# Fitting a helical minibinder to an HNH endonuclease

How do two helices cover a surface that is part oily ridge and part irregular loop? This site on a bacterial HNH endonuclease combines leucine-rich helix with loops that carry polar side chains and exposed backbone. A binder has to shield the nonpolar surface from water without leaving buried polar groups unpaired.

Target sequence: MTDYDSERRRQRALERLGTNNPRCVICGKANPHCLERHHILGRTHGDETVIVCRNCHRELSDRQKDHPKQIGDPPSLGENVGYLLLNLADLFAELIEVLRHYGRQLIDRARAEMPTVGGQP

Starting binder: SREFRMRVLRKLAVALKRKGKALENFAKALGNFMNAFINYDRALRSGKGVKKAKREYREAFKRMFEALEEVLSKHVDVVLLAQQL

The two are predicted to dock like this:
């Protein structure tokens, strides 16, 4: 019974995400219970979304706190394009951090595999 | 094994090259979107050709978003290969 209920919850998550093989577009996380659709460039230009994990979404939301406050109500076309560009910049900053992470890991692994001179029996 | 890691590194080099091409295509699509924005803004100020400019702006946004999706697809390929190292 618990296996049936768990599979039902998984299927609902996949239906919500609209794909059978979902992955976070930033970090590659695949657990559908950790994934959501996000308007990565904002909603003002349409309903286009990508899949991100909750952690990456939280990081993007934190970056958005540093955006200039909206003055217009409703925002002008120029203001909307400005926020689109800031959202795009935040996305690329997150992609860069993933590369830094794996770059640092590769260096660490390579150094751990270096033979020690004079320390070998 | 070291042979496995070298195979992964060769695949990673290919994935990075593909990501680079996707980024180039995205940069072109983003430039086209910015031109469509400029034209739409000009049309709104003049009151002339607004419907055409808005349509072209929305089309350029769609093409730019599609190019962004290709960048993200290639980025995930890179991440998945890097995770094997």
């Amino acid at each position: 019974m618990t296996d049936y209920d768990s599979e039902r919850r998984r299927q609902r998550a996949l239906e919500r995400l609209g794909t059978n093989n979902p992955r976070c577009v930033i970090c590659g996380k695949a657990n559908p219970h950790c994934l959501e659709r996000h308007h990565i460039l904002g909603r003002t230009h349409g309903d286009e979304t990508v899949i991100v994990c909750r952690n990456c979404h939280r990081e993007l939301s934190d970056r958005q706190k540093d955006h200039p406050k909206q003055i217009g109500d409703p925002p002008s076309l120029g203001e909307n394009v400005g926020y689109l560009l800031l959202n795009l910049a935040d996305l690329f900053a997150e992609l860069i951090e993933v590369l830094r992470h794996y770059g640092r890991q590769l260096i660490d692994r390579a150094r751990a595999e270096m033979p020690t001179v004079g320390g070998q029996p | 094994s070291r042979e496995f890691r070298m195979r992964v590194l060769r695949k990673l080099a290919v994935a990075l090259k593909r990501k680079g091409k996707a980024l180039e295509n995205f940069a072109k699509a983003l430039g086209n979107f910015m031109n469509a924005f400029i034209n739409y803004d000009r049309a709104l100020r003049s009151g002339k050709g607004v419907k055409k400019a808005k349509r072209e702006y929305r089309e350029a946004f769609k093409r730019m978003f599609e190019a962004l999706e290709e960048v993200l697809s290639k980025h995930v390929d890179v991440v998945l290969l890097a995770q094997q190292l």

Every structure and binding outcome here is computationally predicted, and none has been measured. Edits are always in the binder, and each variant is built from and compared with the reference, the best design so far. Edits carry forward only when a variant becomes the reference.

## The binder's first helix

What happens when F26E puts an acid midway along the first helix? Predicted affinity is about unchanged. F26 rests against target L88 and F92, which the glutamate only grazes, while binder L68 picks up contact with F92. The ring seems dispensable, perhaps because the second helix covers the same patch.

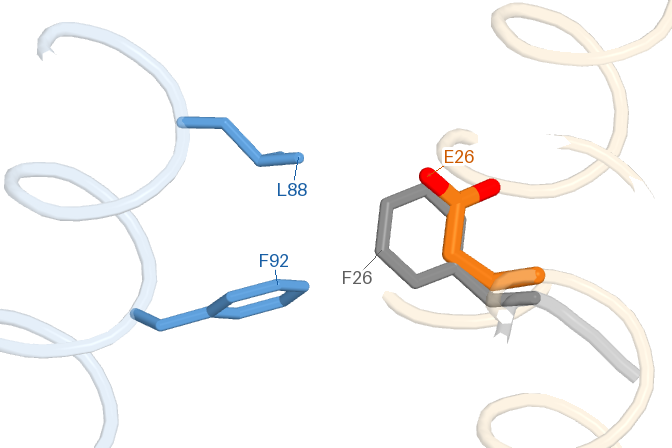
F26E is shown beside target L88 and F92, with the old side chain gray, the new one orange and target residues blue. Each close-up shows one of several predicted models, with close polar atoms joined by dashes; the text counts only contacts that most of the models share.

Does N35K, adding a positive charge further along, matter? Computed binding goes up, and this variant becomes the reference. Neither asparagine nor lysine keeps a contact with the target. Binder L44 now meets target L77, but the contacts do not explain how the edit helps.

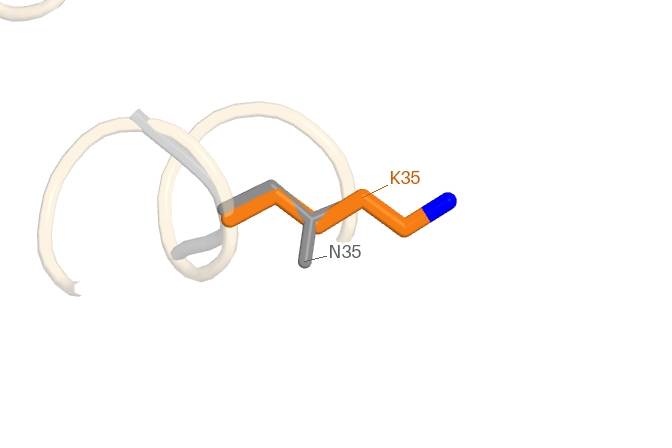
N35K is shown with no target residue close enough to draw.

## The far half of the second helix

How does the smaller, branched side chain of H75V fare? The predicted loss is large. H75 hydrogen-bonds to the backbone of target I26 and nestles against I26, L95 and V98, bridging a loop and a helix. Valine's side chain cannot make that bond and probably lacks the reach, though this variant cannot be placed reliably enough to tell.

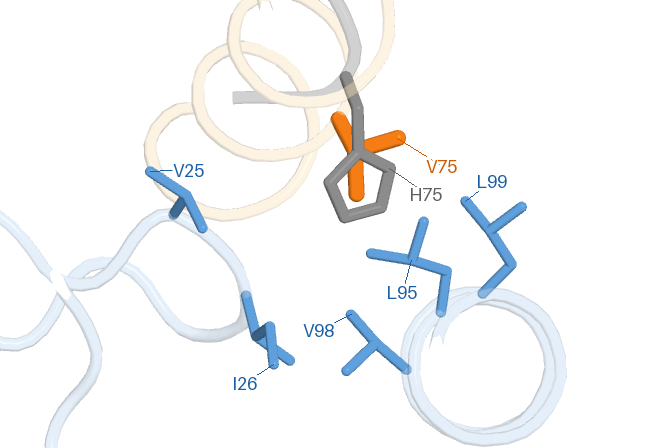
H75V is shown with target V25, I26, L95, V98 and L99.

What about H75Q, together with F37W in the first helix? Predicted affinity decreases. Q75 hydrogen-bonds to the backbone of target L95 and touches L95 and L99, giving up the link to I26. W37 keeps the phenylalanine's contacts with target L77, G78 and V81, although binder L23, F33 and L44 lose packing. The missing bridge is a plausible cause, but the bulkier tryptophan may contribute.

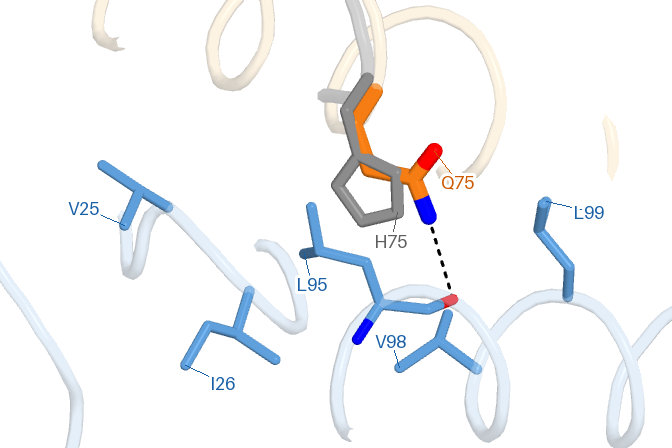
H75Q is shown among target V25, I26, L95, V98 and L99.

Is the extra carbon of V79I felt? Computed binding stays about level. V79 lies against target Y102, and isoleucine reaches V98 as well, an added contact that brings no evident benefit.

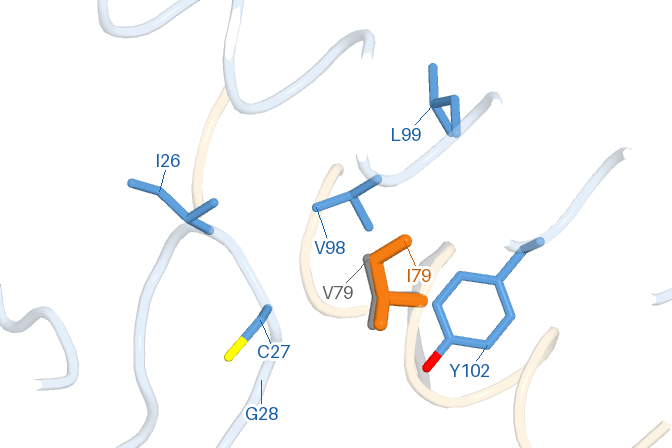
V79I is shown with nearby target residues, including I26, V98 and Y102.

What follows when E69T removes a charge from the second helix? There is no clear predicted gain or loss. E69 only brushes target T49, and threonine has no lasting contact. Binder F65 also slips away from target I40, L41 and V50, apparently without cost.

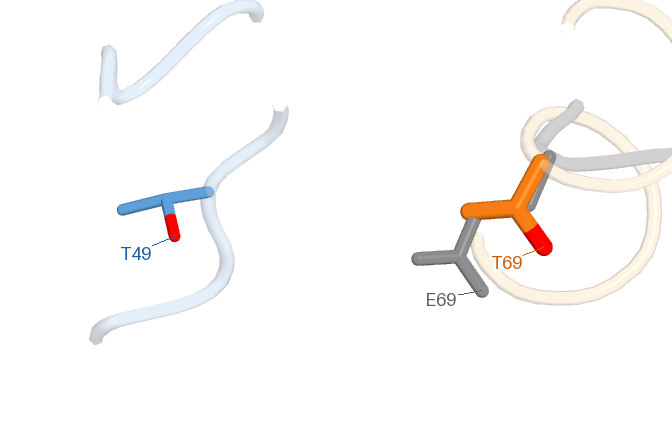
E69T is shown near target T49.

## Along the target's leucine-rich helix

Suppose K19Y adds a ring to the first helix while F26A removes one? Predicted affinity holds roughly steady. Y19 settles against target L99, which lysine hardly reaches, and A26 gives up target L88 and F92. The edits could offset each other, but F26E also suggests that position 26 needs no ring.

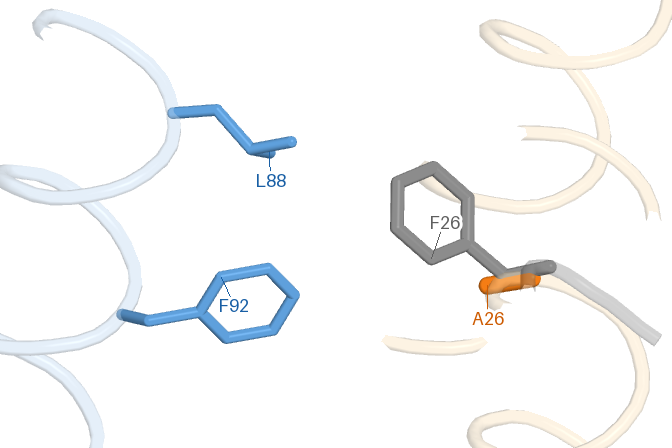
F26A is shown opposite target L88 and F92.

How does the charge reversal K19E do alongside L72F in the second helix? Computed binding goes down. L72 fits among target V25, L91 and L95; phenylalanine trades L95 for V50, and binder M64 and L68 both lose target L41. E19 drops a marginal touch on target L99. The ring may crowd a leucine-sized space, though the charge change cannot be excluded.

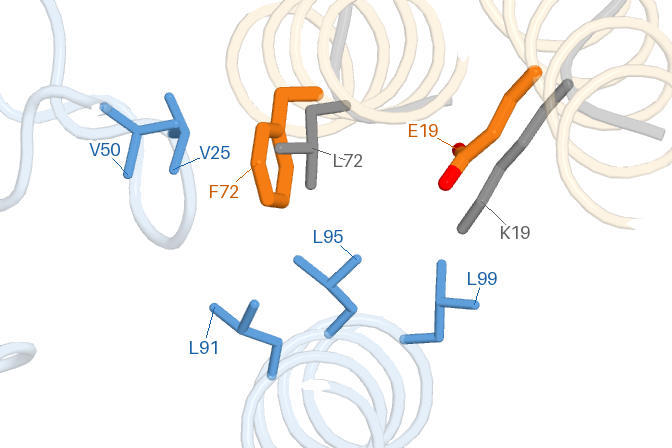
L72F and K19E are shown with target V25, V50, L91, L95 and L99.

What does A82L do near the binder's C terminus? It brings a predicted gain and joins N35K in the reference. Both side chains lie against target Y102, and leucine probably buries more of that ring. The gain comes even though binder R5 loses its salt bridge to target E113.

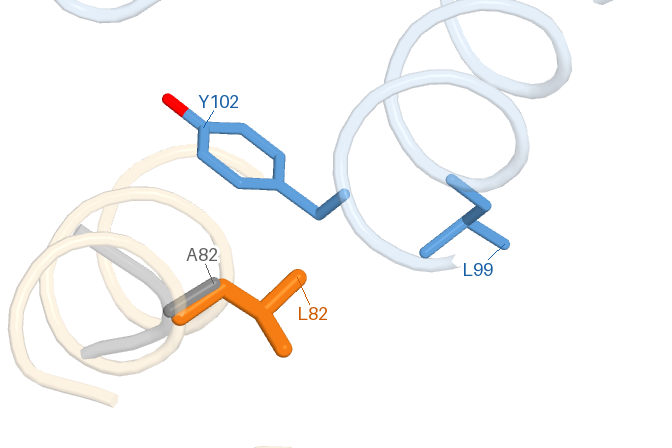
A82L is shown beside target L99 and Y102.

## The target's loops and the binder's hairpin end

Do the conservative edits S46N and K62R, one in each helix, register? Computed binding hardly moves. Position 46 stays clear of the target, and arginine, like lysine, only skims target E48. Binder R5 regains its salt bridge without evident benefit.

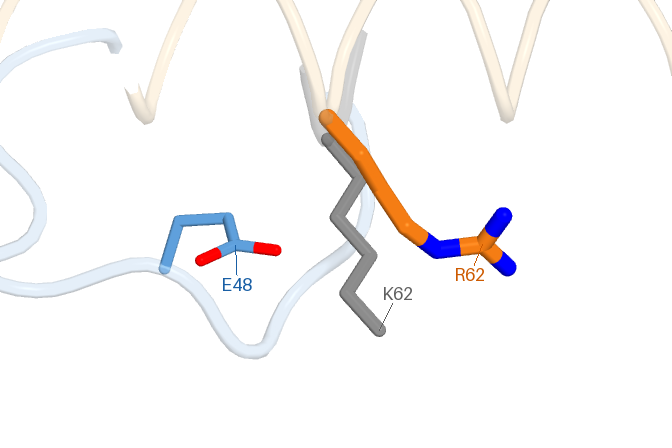
K62R is shown near target E48.

What if Y40K and F61N replace a ring in each helix with a polar side chain? The result is a predicted loss. K40 still leans on target L77. F61 spans target L41, H45, E48 and L84, whereas N61 offers only a hydrogen bond to the H45 backbone. Losing that broad cover is a likely cause, but neither edit is tested alone.

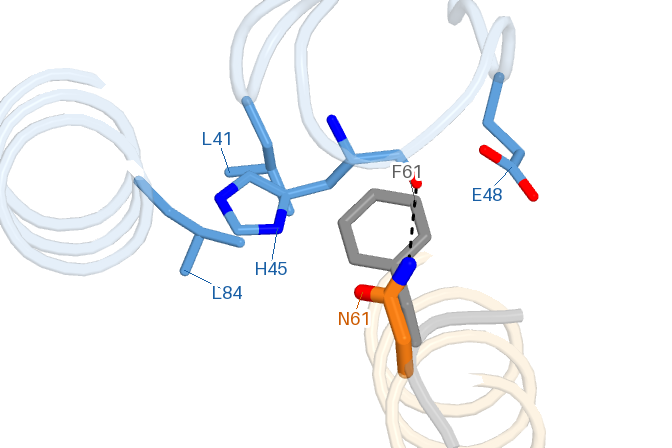
F61N is shown with target L41, H45, E48 and L84.

Where do E69L and L72H, a turn apart on the second helix, lead? Predicted affinity decreases sharply. L69 merely grazes target V50. H72 keeps the leucine's target neighbours V25, L91 and L95 and adds a hydrogen bond to the V25 backbone, while binder L30, F61 and F65 lose some packing. Burying a polar ring may cost more than the bond repays, although E69L could share the blame.

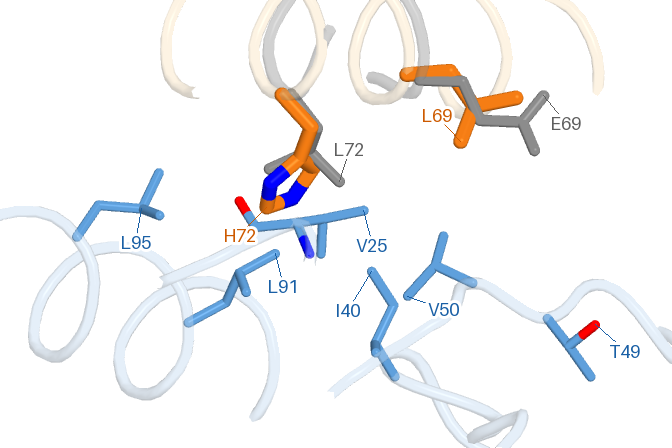
L72H and E69L are shown with target V25, I40, T49, V50, L91 and L95.

How does the second helix take F65Y with L82R? Computed binding goes down steeply. F65 covers target I40, L41, E48, T49 and V50; tyrosine hydrogen-bonds to the T49 backbone but leaves I40 and V50. R82 still touches target Y102, while binder Q83 stops packing against it. Both edits bring polar groups to nonpolar contacts, and either could be responsible.

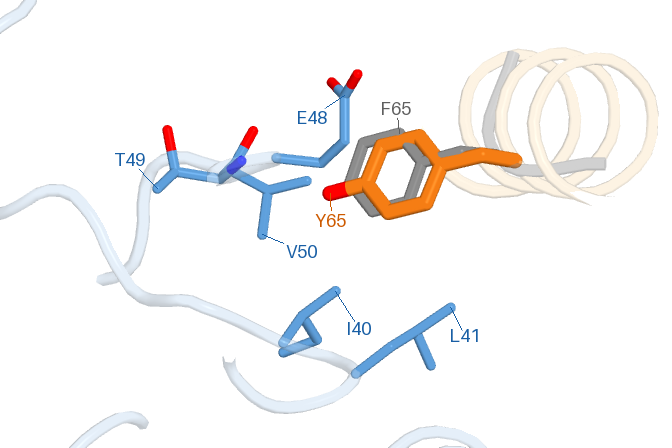
F65Y is shown against target I40, L41, E48, T49 and V50.

Does Y40L, late in the first helix, shift anything? Predicted affinity remains much the same. Leucine takes over the tyrosine's contact with target L77. Binder L44 and Y57 lose packing, and binder R58 gains a salt bridge to target E48, changes that may be minor or may cancel.

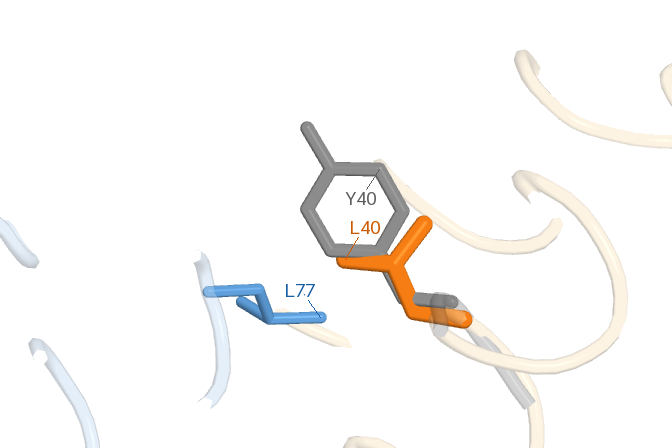
Y40L is shown beside target L77.

What comes of enlarging a second-helix ring with F65W? Computed binding is essentially unchanged. Tryptophan covers the same target residues as phenylalanine, though binder M64 loses target L41. This surface seems to have room for a larger aromatic without rewarding it.

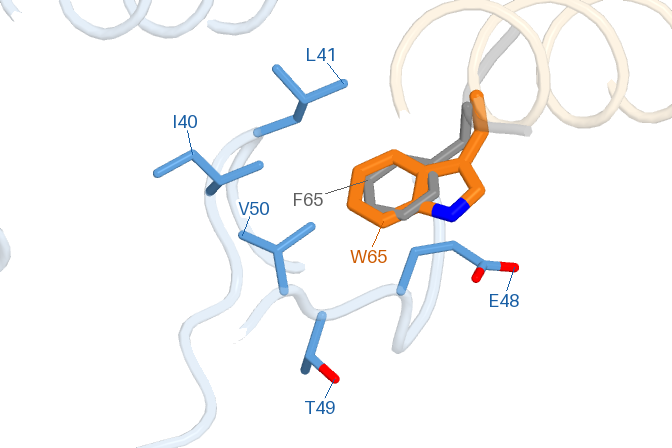
F65W is shown with target I40, L41, E48, T49 and V50.

## The flanks of the interface

What is the effect of pairing K19Y with M34A in the first helix? Predicted affinity increases, and both edits enter the reference. Y19 lightly touches target L95 and L99, where lysine has no stable contact, while A34 gives up the methionine's hold on target V81 and L85. Binder L23 and L30 lose packing, and binder R5 again pairs with target E113. These contacts do not readily explain the gain, and neither edit can be credited alone.

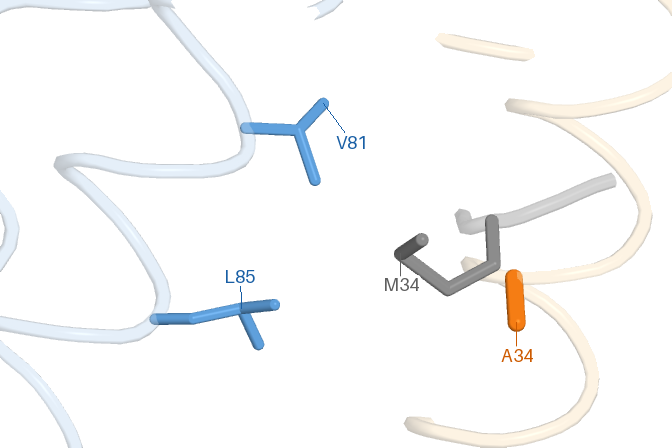
M34A is shown opposite target V81 and L85.

Does removing a hydroxyl with Y40F make a difference? No appreciable predicted change follows. Either ring rests on target L77, which suggests, as Y40L does, that the hydroxyl is unnecessary.

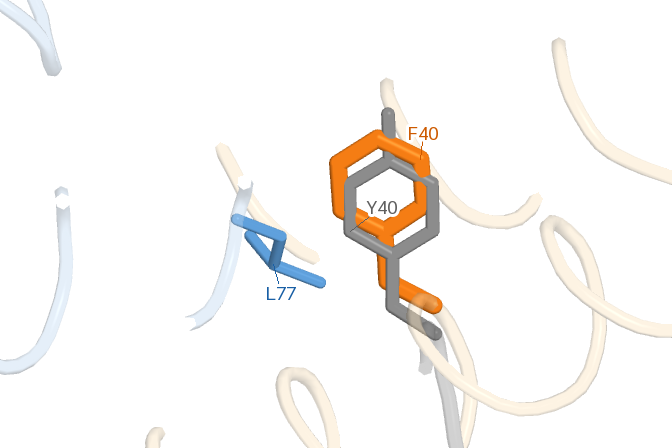
Y40F is shown next to target L77.

What happens when L30A and V79A trim a side chain in each helix? Computed binding goes down. Position 30 has no persistent target contact before or after. A79 only skims target V98 and Y102, where valine sits against Y102, and binder M64 loses target L41. Thinner cover of Y102 may be the reason, though L30 could also support the binder's own fold.

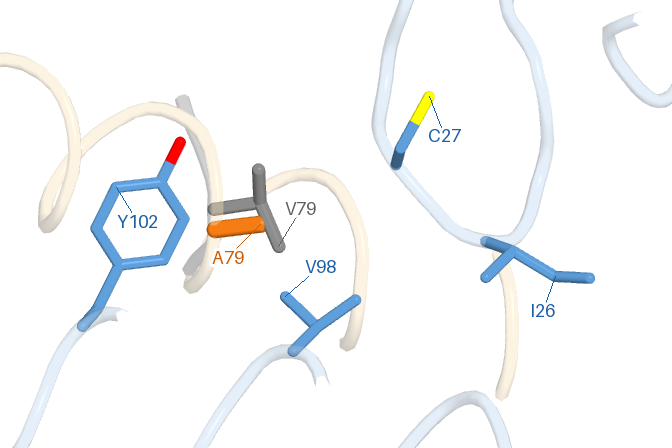
V79A is shown with target I26, C27, V98 and Y102.

## The whole interface

The best design carries K19Y, M34A, N35K and A82L. Its predicted gain over the start is large, and its interface is modelled with confidence.

Final binder: SREFRMRVLRKLAVALKRYGKALENFAKALGNFAKAFINYDRALRSGKGVKKAKREYREAFKRMFEALEEVLSKHVDVVLLLQQL

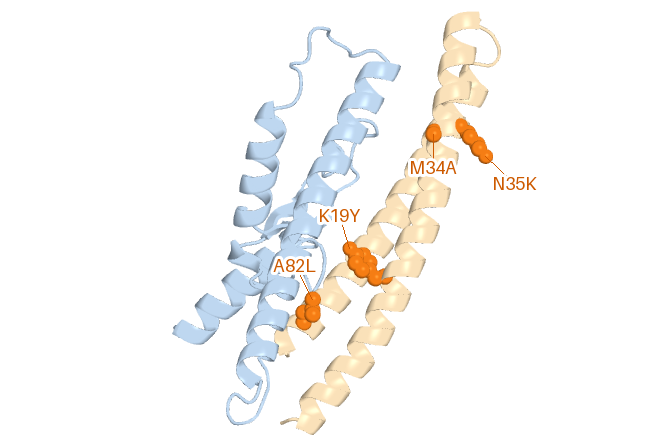
The final complex is shown with the target pale blue, the binder pale orange and the side chains that differ from the start as orange spheres.

The predictions favor a binder whose second helix lays a largely nonpolar stripe across the target. Aromatics at 61 and 65 cover the region around target L41, with phenylalanine or tryptophan serving at 65. Leucine at 72 fits between target V25 and L95, and histidine at 75 both packs and bonds to the target I26 backbone. Valine or isoleucine at 79 and leucine at 82 cover target Y102. The first helix appears more forgiving: position 26 can lose its ring, and 40 accepts tyrosine, phenylalanine or leucine.

Above all, the predictions argue against replacing binder H75. With less certainty, since the edits come in pairs, they disfavor rings at 72, polar replacements at 61, 65 and 82, and alanine at 79. They also discourage giving up nonpolar packing for a new hydrogen bond.